The starting design is a 118-residue nanobody that sits against a helical face of a bacterial MSMEG_0570 family protein, touching it with all three CDR loops and part of the framework. Structures and outcomes alike are computed predictions, not assay measurements.

Target: MPEMTFTVRWPDGDVEHCYSPSLVVHDHLQVGHRYTVQDFVDRSTAALTIASERVRVRYGFACTSSAATQEQIRRSAAAHAPTDVVEVLRMHPPLPVEVTR

Starting design: EVQLVESGGRLVRTGGSLRLSCAASGSVSSIDYMGWFRQAPGKEREVVALILYNSGYTWHADFVKGRFTISRDNAKNTVYLQMNSLKPEDTAVYYCAASVSGDGFDYWGQGTQVTVSS

This is the structural model for those sequences.
Amino acid sequence: MPEMTFTVRWPDGDVEHCYSPSLVVHDHLQVGHRYTVQDFVDRSTAALTIASERVRVRYGFACTSSAATQEQIRRSAAAHAPTDVVEVLRMHPPLPVEVTR
Amino acid sequence: EVQLVESGGRLVRTGGSLRLSCAASGSVSSIDYMGWFRQAPGKEREVVALILYNSGYTWHADFVKGRFTISRDNAKNTVYLQMNSLKPEDTAVYYCAASVSGDGFDYWGQGTQVTVSS
């Protein structure tokens, strides 16, 4: 199952690298887009919840890395107002021509 | 424990509309997210829409955007999928699912068949 990273800039300028066990994050976030902190948390939570479900189906156990990323994001988001802005800087690998889920 | 019961699936004509319901019972206060999934014969189950309980955020897959809408009636512990402009390719068994853990979907309904004829 292909994995990916997404890199964001928080409102204070801090740059953070986030991991996903699935490319599904591409369905929820776009490189170069800006989101409110609340919207980014919602989108990343939705994406990582789906990613975790795919790991459970494929391998039969809970995905600890998806849960860790969700907690990482919640912790970083807590330092900012929900209306502040987060920018998605990079997503790697980029979405291929044929999407693998 | 959470129990989910879907209803509303039936045969409709292309261009028609349909509303699916998912009634939740049991430990419903523990639900963080709900979603609609679908599975057509010979295909993998795919996410159609999600709703996050704490923020009210909704998300819809691109292949249904503008046609389907997920919504929630908090008082009835029921989530809906309003399906408009139905196409034959929307034919599938539709499942509602609930996430209690935040890591995937822990509870699933039995599914309701939607068939769209030309």

Residues are numbered sequentially along each chain, not by an antibody scheme. The binder's CDR2 gathers around target D42: L52 lies against D42 and T45, S55 hydrogen-bonds to D42, and Y57 rests on D42 and R43. In the same loop, L50 meets target A46 and I50, while W59 leans on target H28 and hydrogen-bonds to the backbone of target D27. Y33 of CDR1 covers target T45 and T49.

CDR3 works largely through its backbone, with hydrogen bonds from G102 to target Q70, D103 to target S52 and R56, and F105 to target E53 and R56. The F105 ring lies on target T49 and E53, and binder D106 forms a salt bridge with target R56. From the framework, V47 touches target I50 and W108 touches target E53. This design is the first running best, and each mutant is built on whichever design holds that place.

Next to the running best, the Y57->L mutant is predicted to bind the target far worse. The CDR2 tyrosine lies across target D42 and R43, whereas with leucine the binder has no reliable placement. A short, branched side chain may be a poor substitute for a ring that can span two charged residues.

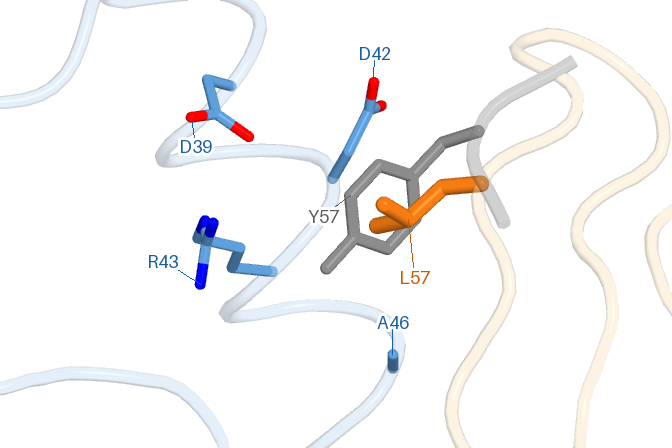
Y57->L is shown beside target D39, D42, R43 and A46, with the old side chain gray, the new one orange and target residues blue. Dashes in these pictures mark polar contacts in a single prediction; the text counts only contacts that most of the models share.

Against the running best, L52->K/D103->A likely wins on binding. Binder L52 only touches target D42 and T45, while lysine keeps the D42 contact and adds a salt bridge to it. In CDR3, alanine gives up the backbone hydrogen bonds to target S52 and R56 and just grazes S52. Binder Y33 also gains hydrogen bonds to target T45 and the backbone of D42 and A46. The charge pair is a plausible benefit, but this comparison cannot separate the replacements. Both are carried forward.

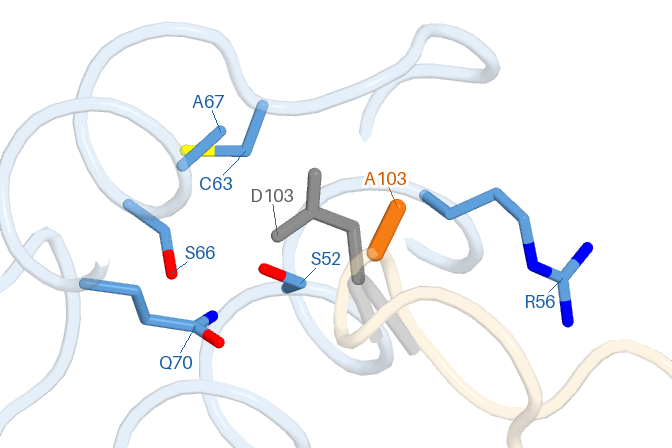
D103->A is shown with target S52, R56, C63, S66, A67 and Q70.

With D32->Q, the modelled complex stays about as strong as before. Neither aspartate nor glutamine makes a lasting target contact from this CDR1 position, which probably explains why removing the charge matters so little. The replacement is not kept.

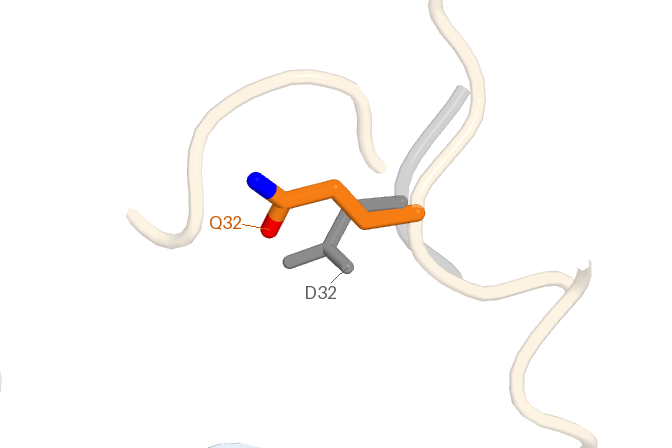
D32->Q is shown with no target residue near enough to draw.

Mutant K52->L is predicted to be a weaker binder. Leucine still touches target D42 but loses the salt bridge, and binder Y33 loses its hydrogen bonds to target D42, T45 and A46. New contacts from binder F37, E44 and A103 to target E53, R58 and S52, respectively, apparently do not compensate. This reversal isolates the lysine as helpful in the present setting, perhaps partly through Y33, so K52 stays.

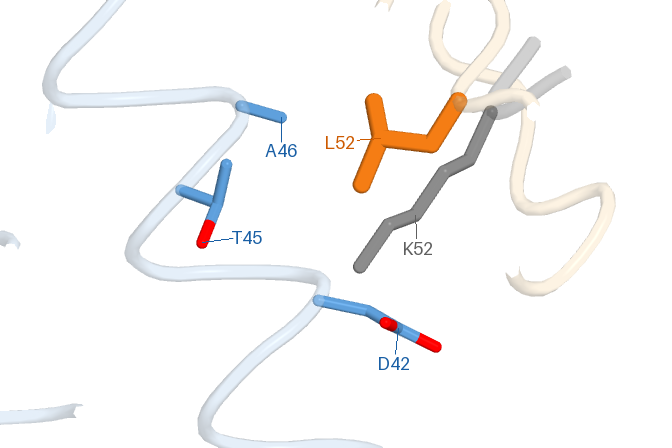
K52->L is shown beside target D42, T45 and A46.

Should the binder carry L50->Y/Y57->S, its affinity is expected to fall sharply. In the running best, L50 touches target I50 and Y57 covers target D42 and R43, but the mutant cannot be placed with confidence. A larger ring could crowd the first site and a small serine could leave the second uncovered. Either or both may be responsible, and neither is kept.

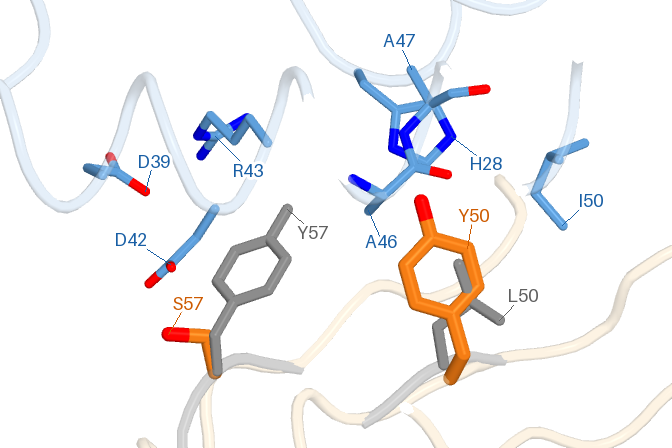
L50->Y/Y57->S is laid onto the earlier design's pose, with target H28, D39, D42, R43, A46, A47 and I50.

Modelling suggests that Y57->I greatly hinders recognition of the target. The tyrosine's contact with target D42 and R43 gives way to an uncertain binding arrangement. Isoleucine fares as leucine does, so hydrophobicity alone seems insufficient on this charged patch.

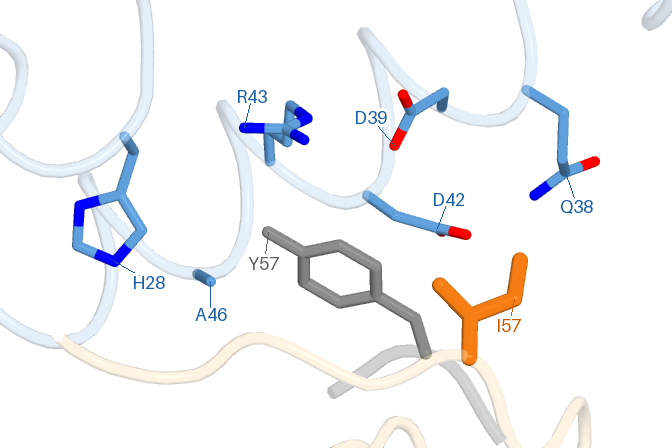
Y57->I is shown with target H28, Q38, D39, D42, R43 and A46.

Next to the running best, the S55->T/G102->Q mutant is predicted to bind about equally well. Binder S55 now only brushes target D42, whereas threonine rests on it and forms a hydrogen bond. Glutamine keeps the glycine's backbone hydrogen bonds to target S52 and Q70 and adds packing against target A67 and Q70. Meanwhile, binder W59 loses its packing against target D27. Added contacts need not add up to a gain, and the pair is left behind.

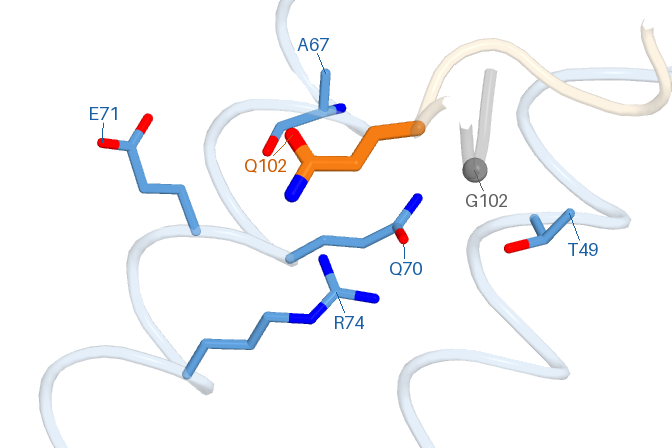
G102->Q is shown with target T49, A67, Q70, E71 and R74.

Against the running best, Y57->P likely loses on binding by a wide margin. Proline removes the aromatic ring from target D42 and R43, and no dependable pose remains. It also restricts the backbone and lacks an amide hydrogen, so it may distort CDR2 as well. The tyrosine stays.

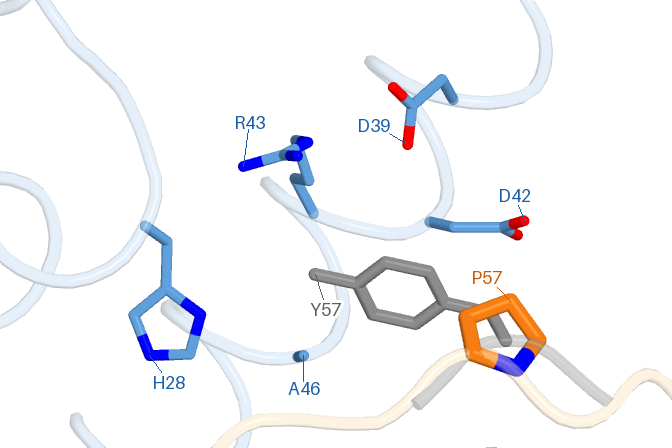
Y57->P is shown beside target H28, D39, D42, R43 and A46.

Owing to K52->E, the predicted complex weakens severely. The binder's lysine pairs with target D42, and glutamate would put a negative charge beside that same acid. Repulsion is a reasonable inference, although the mutant has no trustworthy pose in which to check it. The running best is unchanged.

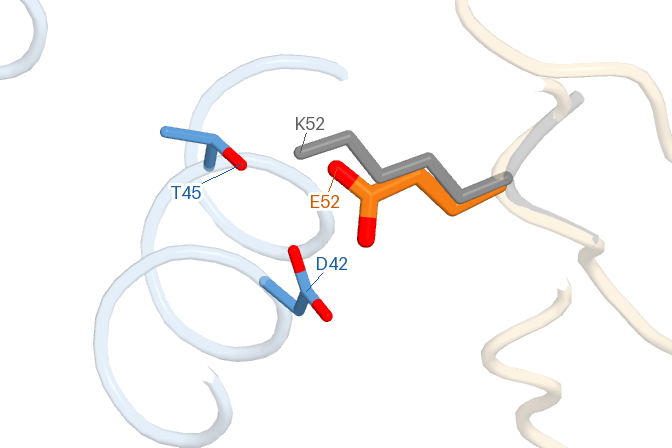
K52->E is laid onto the earlier design's pose, beside target D42 and T45.

Mutant L50->D/G102->P is modelled as a badly compromised binder. Beforehand, L50 touches target I50 and the G102 backbone hydrogen-bonds to target S52 and Q70; afterwards, the binder finds no convincing position. Aspartate would bring charge to a hydrophobic contact, while proline could disrupt a loop that binds through its backbone. Their effects cannot be told apart, and both are dropped.

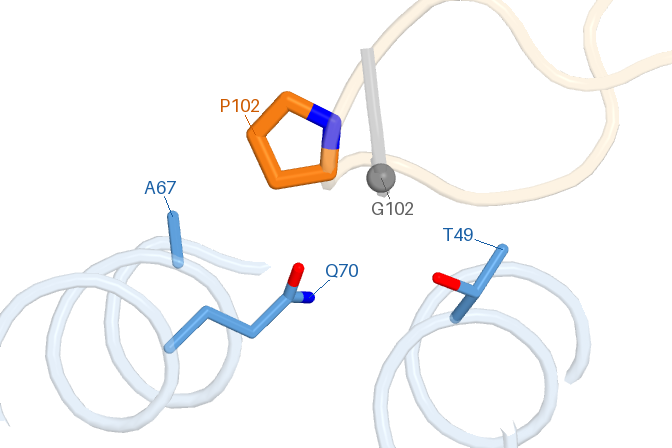
G102->P is shown with the mutant laid onto the earlier design's pose, near target T49, A67 and Q70.

Should the binder carry Y33->I, its affinity is expected to rise. The CDR1 tyrosine lies on target T45 and A46, hydrogen-bonding to T45 and the backbone of D42 and A46. Isoleucine trades all this for nonpolar contact with target A46 and T49. Binder K52 changes too, losing its salt bridge to target D42, gaining a hydrogen bond to target T45 and approaching the like-charged target R74. These contacts do not readily explain the gain, though a compact aliphatic group may fit the helix surface better. I33 is carried forward.

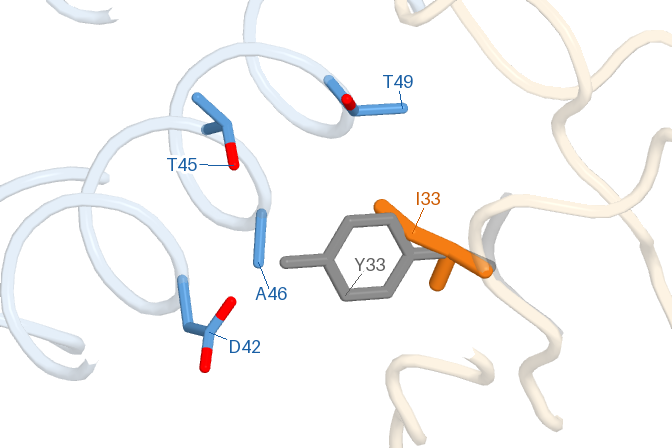
Y33->I is shown with target D42, T45, A46 and T49.

Modelling suggests that K52->L, made on this new running best, enhances recognition of the target. The lysine touches target D42 and hydrogen-bonds to T45, but sits near target R74 without a salt bridge. Leucine lies against D42 and T45 and removes that meeting of positive charges. The gain comes despite lost contacts from binder I33, Y57 and G102 to target A46, H28 and S52, respectively.

The same replacement thus loses beside binder Y33 and wins beside I33, probably because lysine pays off only while it pairs with target D42. A position can be worth revisiting once its neighbour changes. L52 is carried forward.

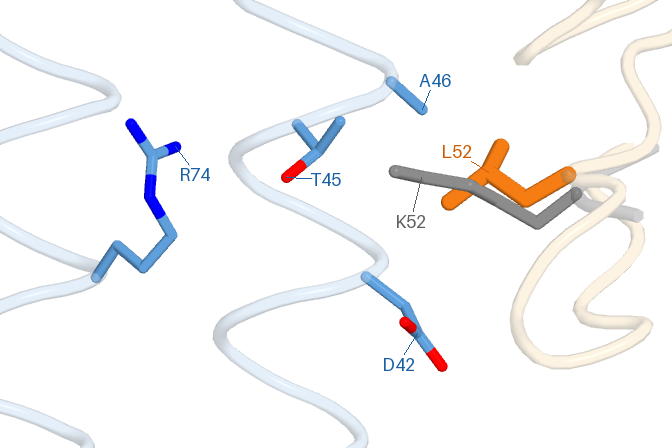
K52->L is shown with target D42, T45, A46 and R74.

Next to the running best, the I33->V mutant is predicted to bind the target worse. Isoleucine rests on target T49, while valine, one carbon shorter, only skims target T45 and T49. The position seems to need enough reach to meet the helix, so I33 stays.

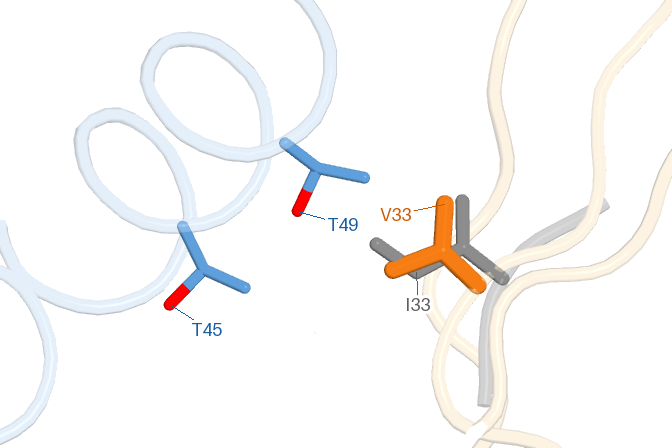
I33->V is shown beside target T45 and T49.

Against the running best, Y57->D/G102->H likely loses heavily on binding. In place of a ring on target D42 and R43, aspartate sets a negative charge near target D39 and D42. Histidine preserves the glycine's backbone hydrogen bonds to target T49 and Q70 and also touches target T45, which binder L52 now leaves. Repulsion at binder position 57 is the more obvious suspect, but histidine is not tested alone. Neither is kept.

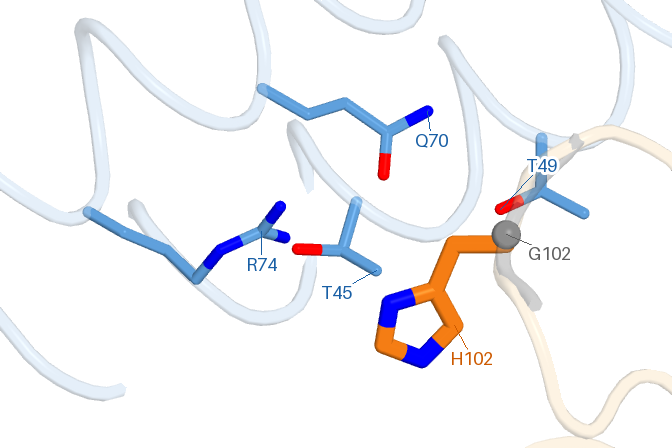
G102->H is shown with target T45, T49, Q70 and R74.

Owing to F105->T, the computed complex becomes much weaker. The CDR3 phenylalanine spreads over target T49, I50 and E53, and its backbone hydrogen-bonds to E53. Threonine offers only a backbone hydrogen bond to target R56. Binder W59 also loses its bond to the target D27 backbone and picks up contact with target I50. The broad ring appears to be an anchor that a small polar group cannot replace, and it is retained.

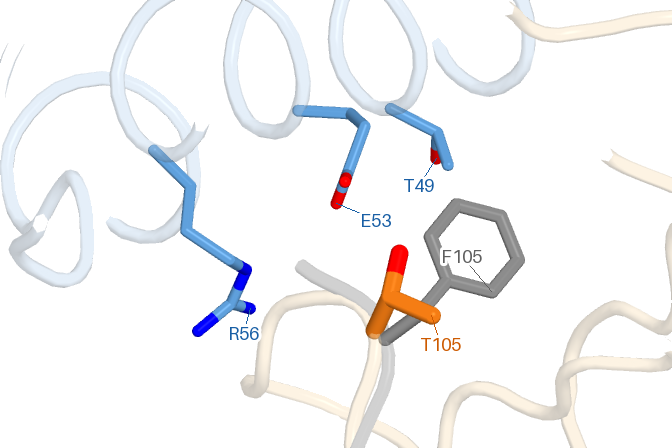
F105->T is shown with the old binder laid onto the new pose, near target T49, E53 and R56.

Mutant L52->D is predicted to be a far poorer binder. Leucine's contact with target D42 and T45 is replaced by a carboxylate close to that of D42. A new backbone hydrogen bond from binder F105 to target R56 does not rescue it. Together with the glutamate result, this suggests that target D42 repels an acid here. L52 stays.

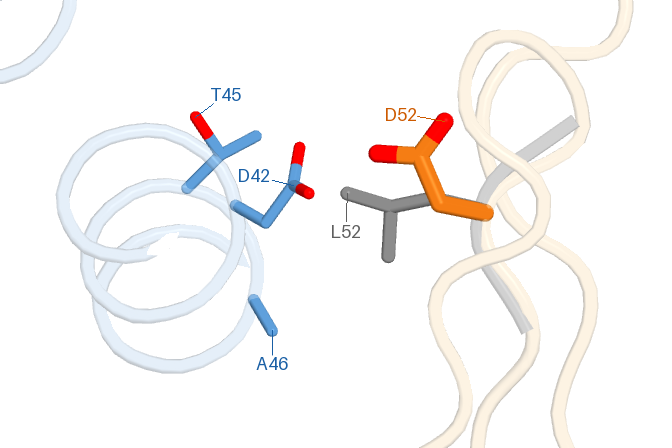
L52->D is shown beside target D42, T45 and A46.

Should the binder carry G104->I, its affinity is expected to fall. This CDR3 glycine lightly touches target T49, S52 and E53, whereas isoleucine leans on target R56. Binder E44, W59 and A103 gain contacts with target R58, I50 and S52, respectively, but neighbouring F105 loses its backbone hydrogen bond to target E53. The added bulk may shift the loop from its preferred seat, and the glycine is kept.

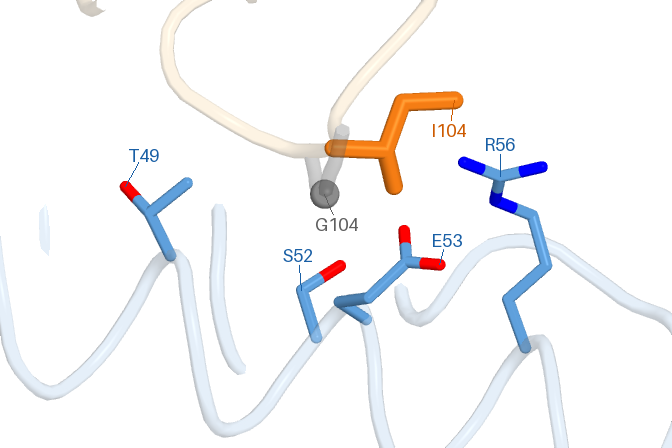
G104->I is shown with target T49, S52, E53 and R56.

Modelling suggests that Y57->K hinders recognition of the target. Lysine keeps contact with target D42 and forms a salt bridge to target D39, but it gives up the tyrosine's contact with target R43, and binder L52 loses target T45. The setback is milder than for the other mutants at this position, plausibly because a long, positive side chain suits the nearby acids. Tyrosine still does better and stays.

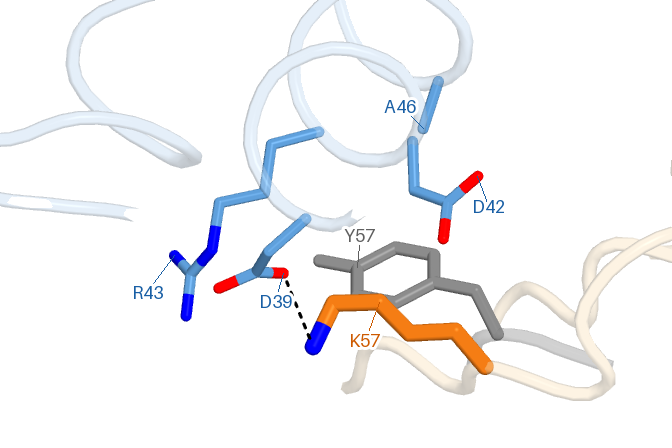
Y57->K is shown beside target D39, D42, R43 and A46.

Next to the running best, the G104->V mutant is predicted to bind the target worse. Valine presses on target S52, where glycine only grazes target T49, S52 and E53. Binder W59 gains contact with target I50 and A103 a backbone hydrogen bond to target S52, but binder D62 comes near the like-charged target D27. As with isoleucine, a branched side chain here seems to shift how the binder sits, and it is not kept.

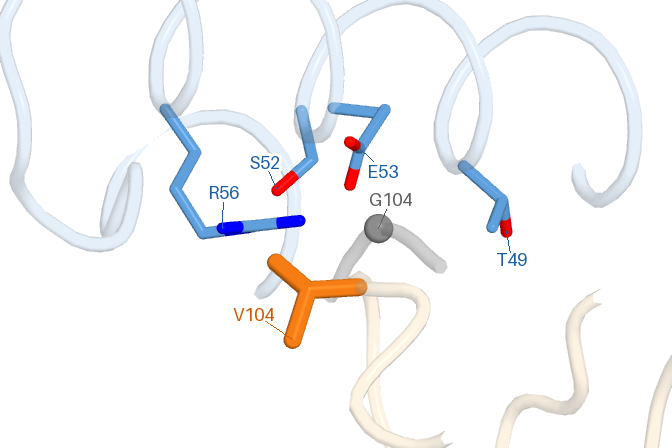
G104->V is shown with target T49, S52, E53 and R56.

The best design overall is the starting nanobody with Y33->I/D103->A, position 52 having returned to leucine. It is predicted to bind far better than the start, with a confidently modelled interface.

Final design: EVQLVESGGRLVRTGGSLRLSCAASGSVSSIDIMGWFRQAPGKEREVVALILYNSGYTWHADFVKGRFTISRDNAKNTVYLQMNSLKPEDTAVYYCAASVSGAGFDYWGQGTQVTVSS

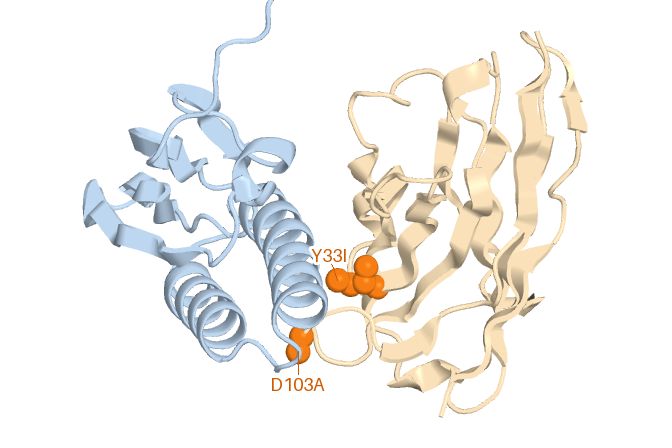
The whole final complex is shown with the target pale blue, the binder pale orange and the side chains from Y33->I/D103->A as orange spheres.

Against this target, the predictions favor a binder that covers the helical face with aromatic and aliphatic side chains. The clearest anchors are binder Y57 over target D42 and R43, and binder F105 over target T49, I50 and E53. Binder position 33 does best with isoleucine against target T49, ahead of both tyrosine and valine. With I33 in place, position 52 prefers leucine against target D42 and T45; lysine is favored only alongside Y33, where it forms a salt bridge.

Around these, binder F37, V47 and L50 gather on target I50, S55 bonds to target D42, W59 meets target D27 and H28, and binder R45 and W108 engage target E53, though none is tested alone. In CDR3, the predictions favor glycine at 104 and a position 102 that keeps its backbone hydrogen bond to target Q70. Alanine at 103 belongs to the best design, but its own contribution is not isolated.

The predictions argue against acids facing target D39 and D42, against giving up the aromatic ring at binder position 57 or 105, and against branched bulk at 104. They favor a positive charge at binder position 52 only when it pairs with target D42 and stays clear of target R74.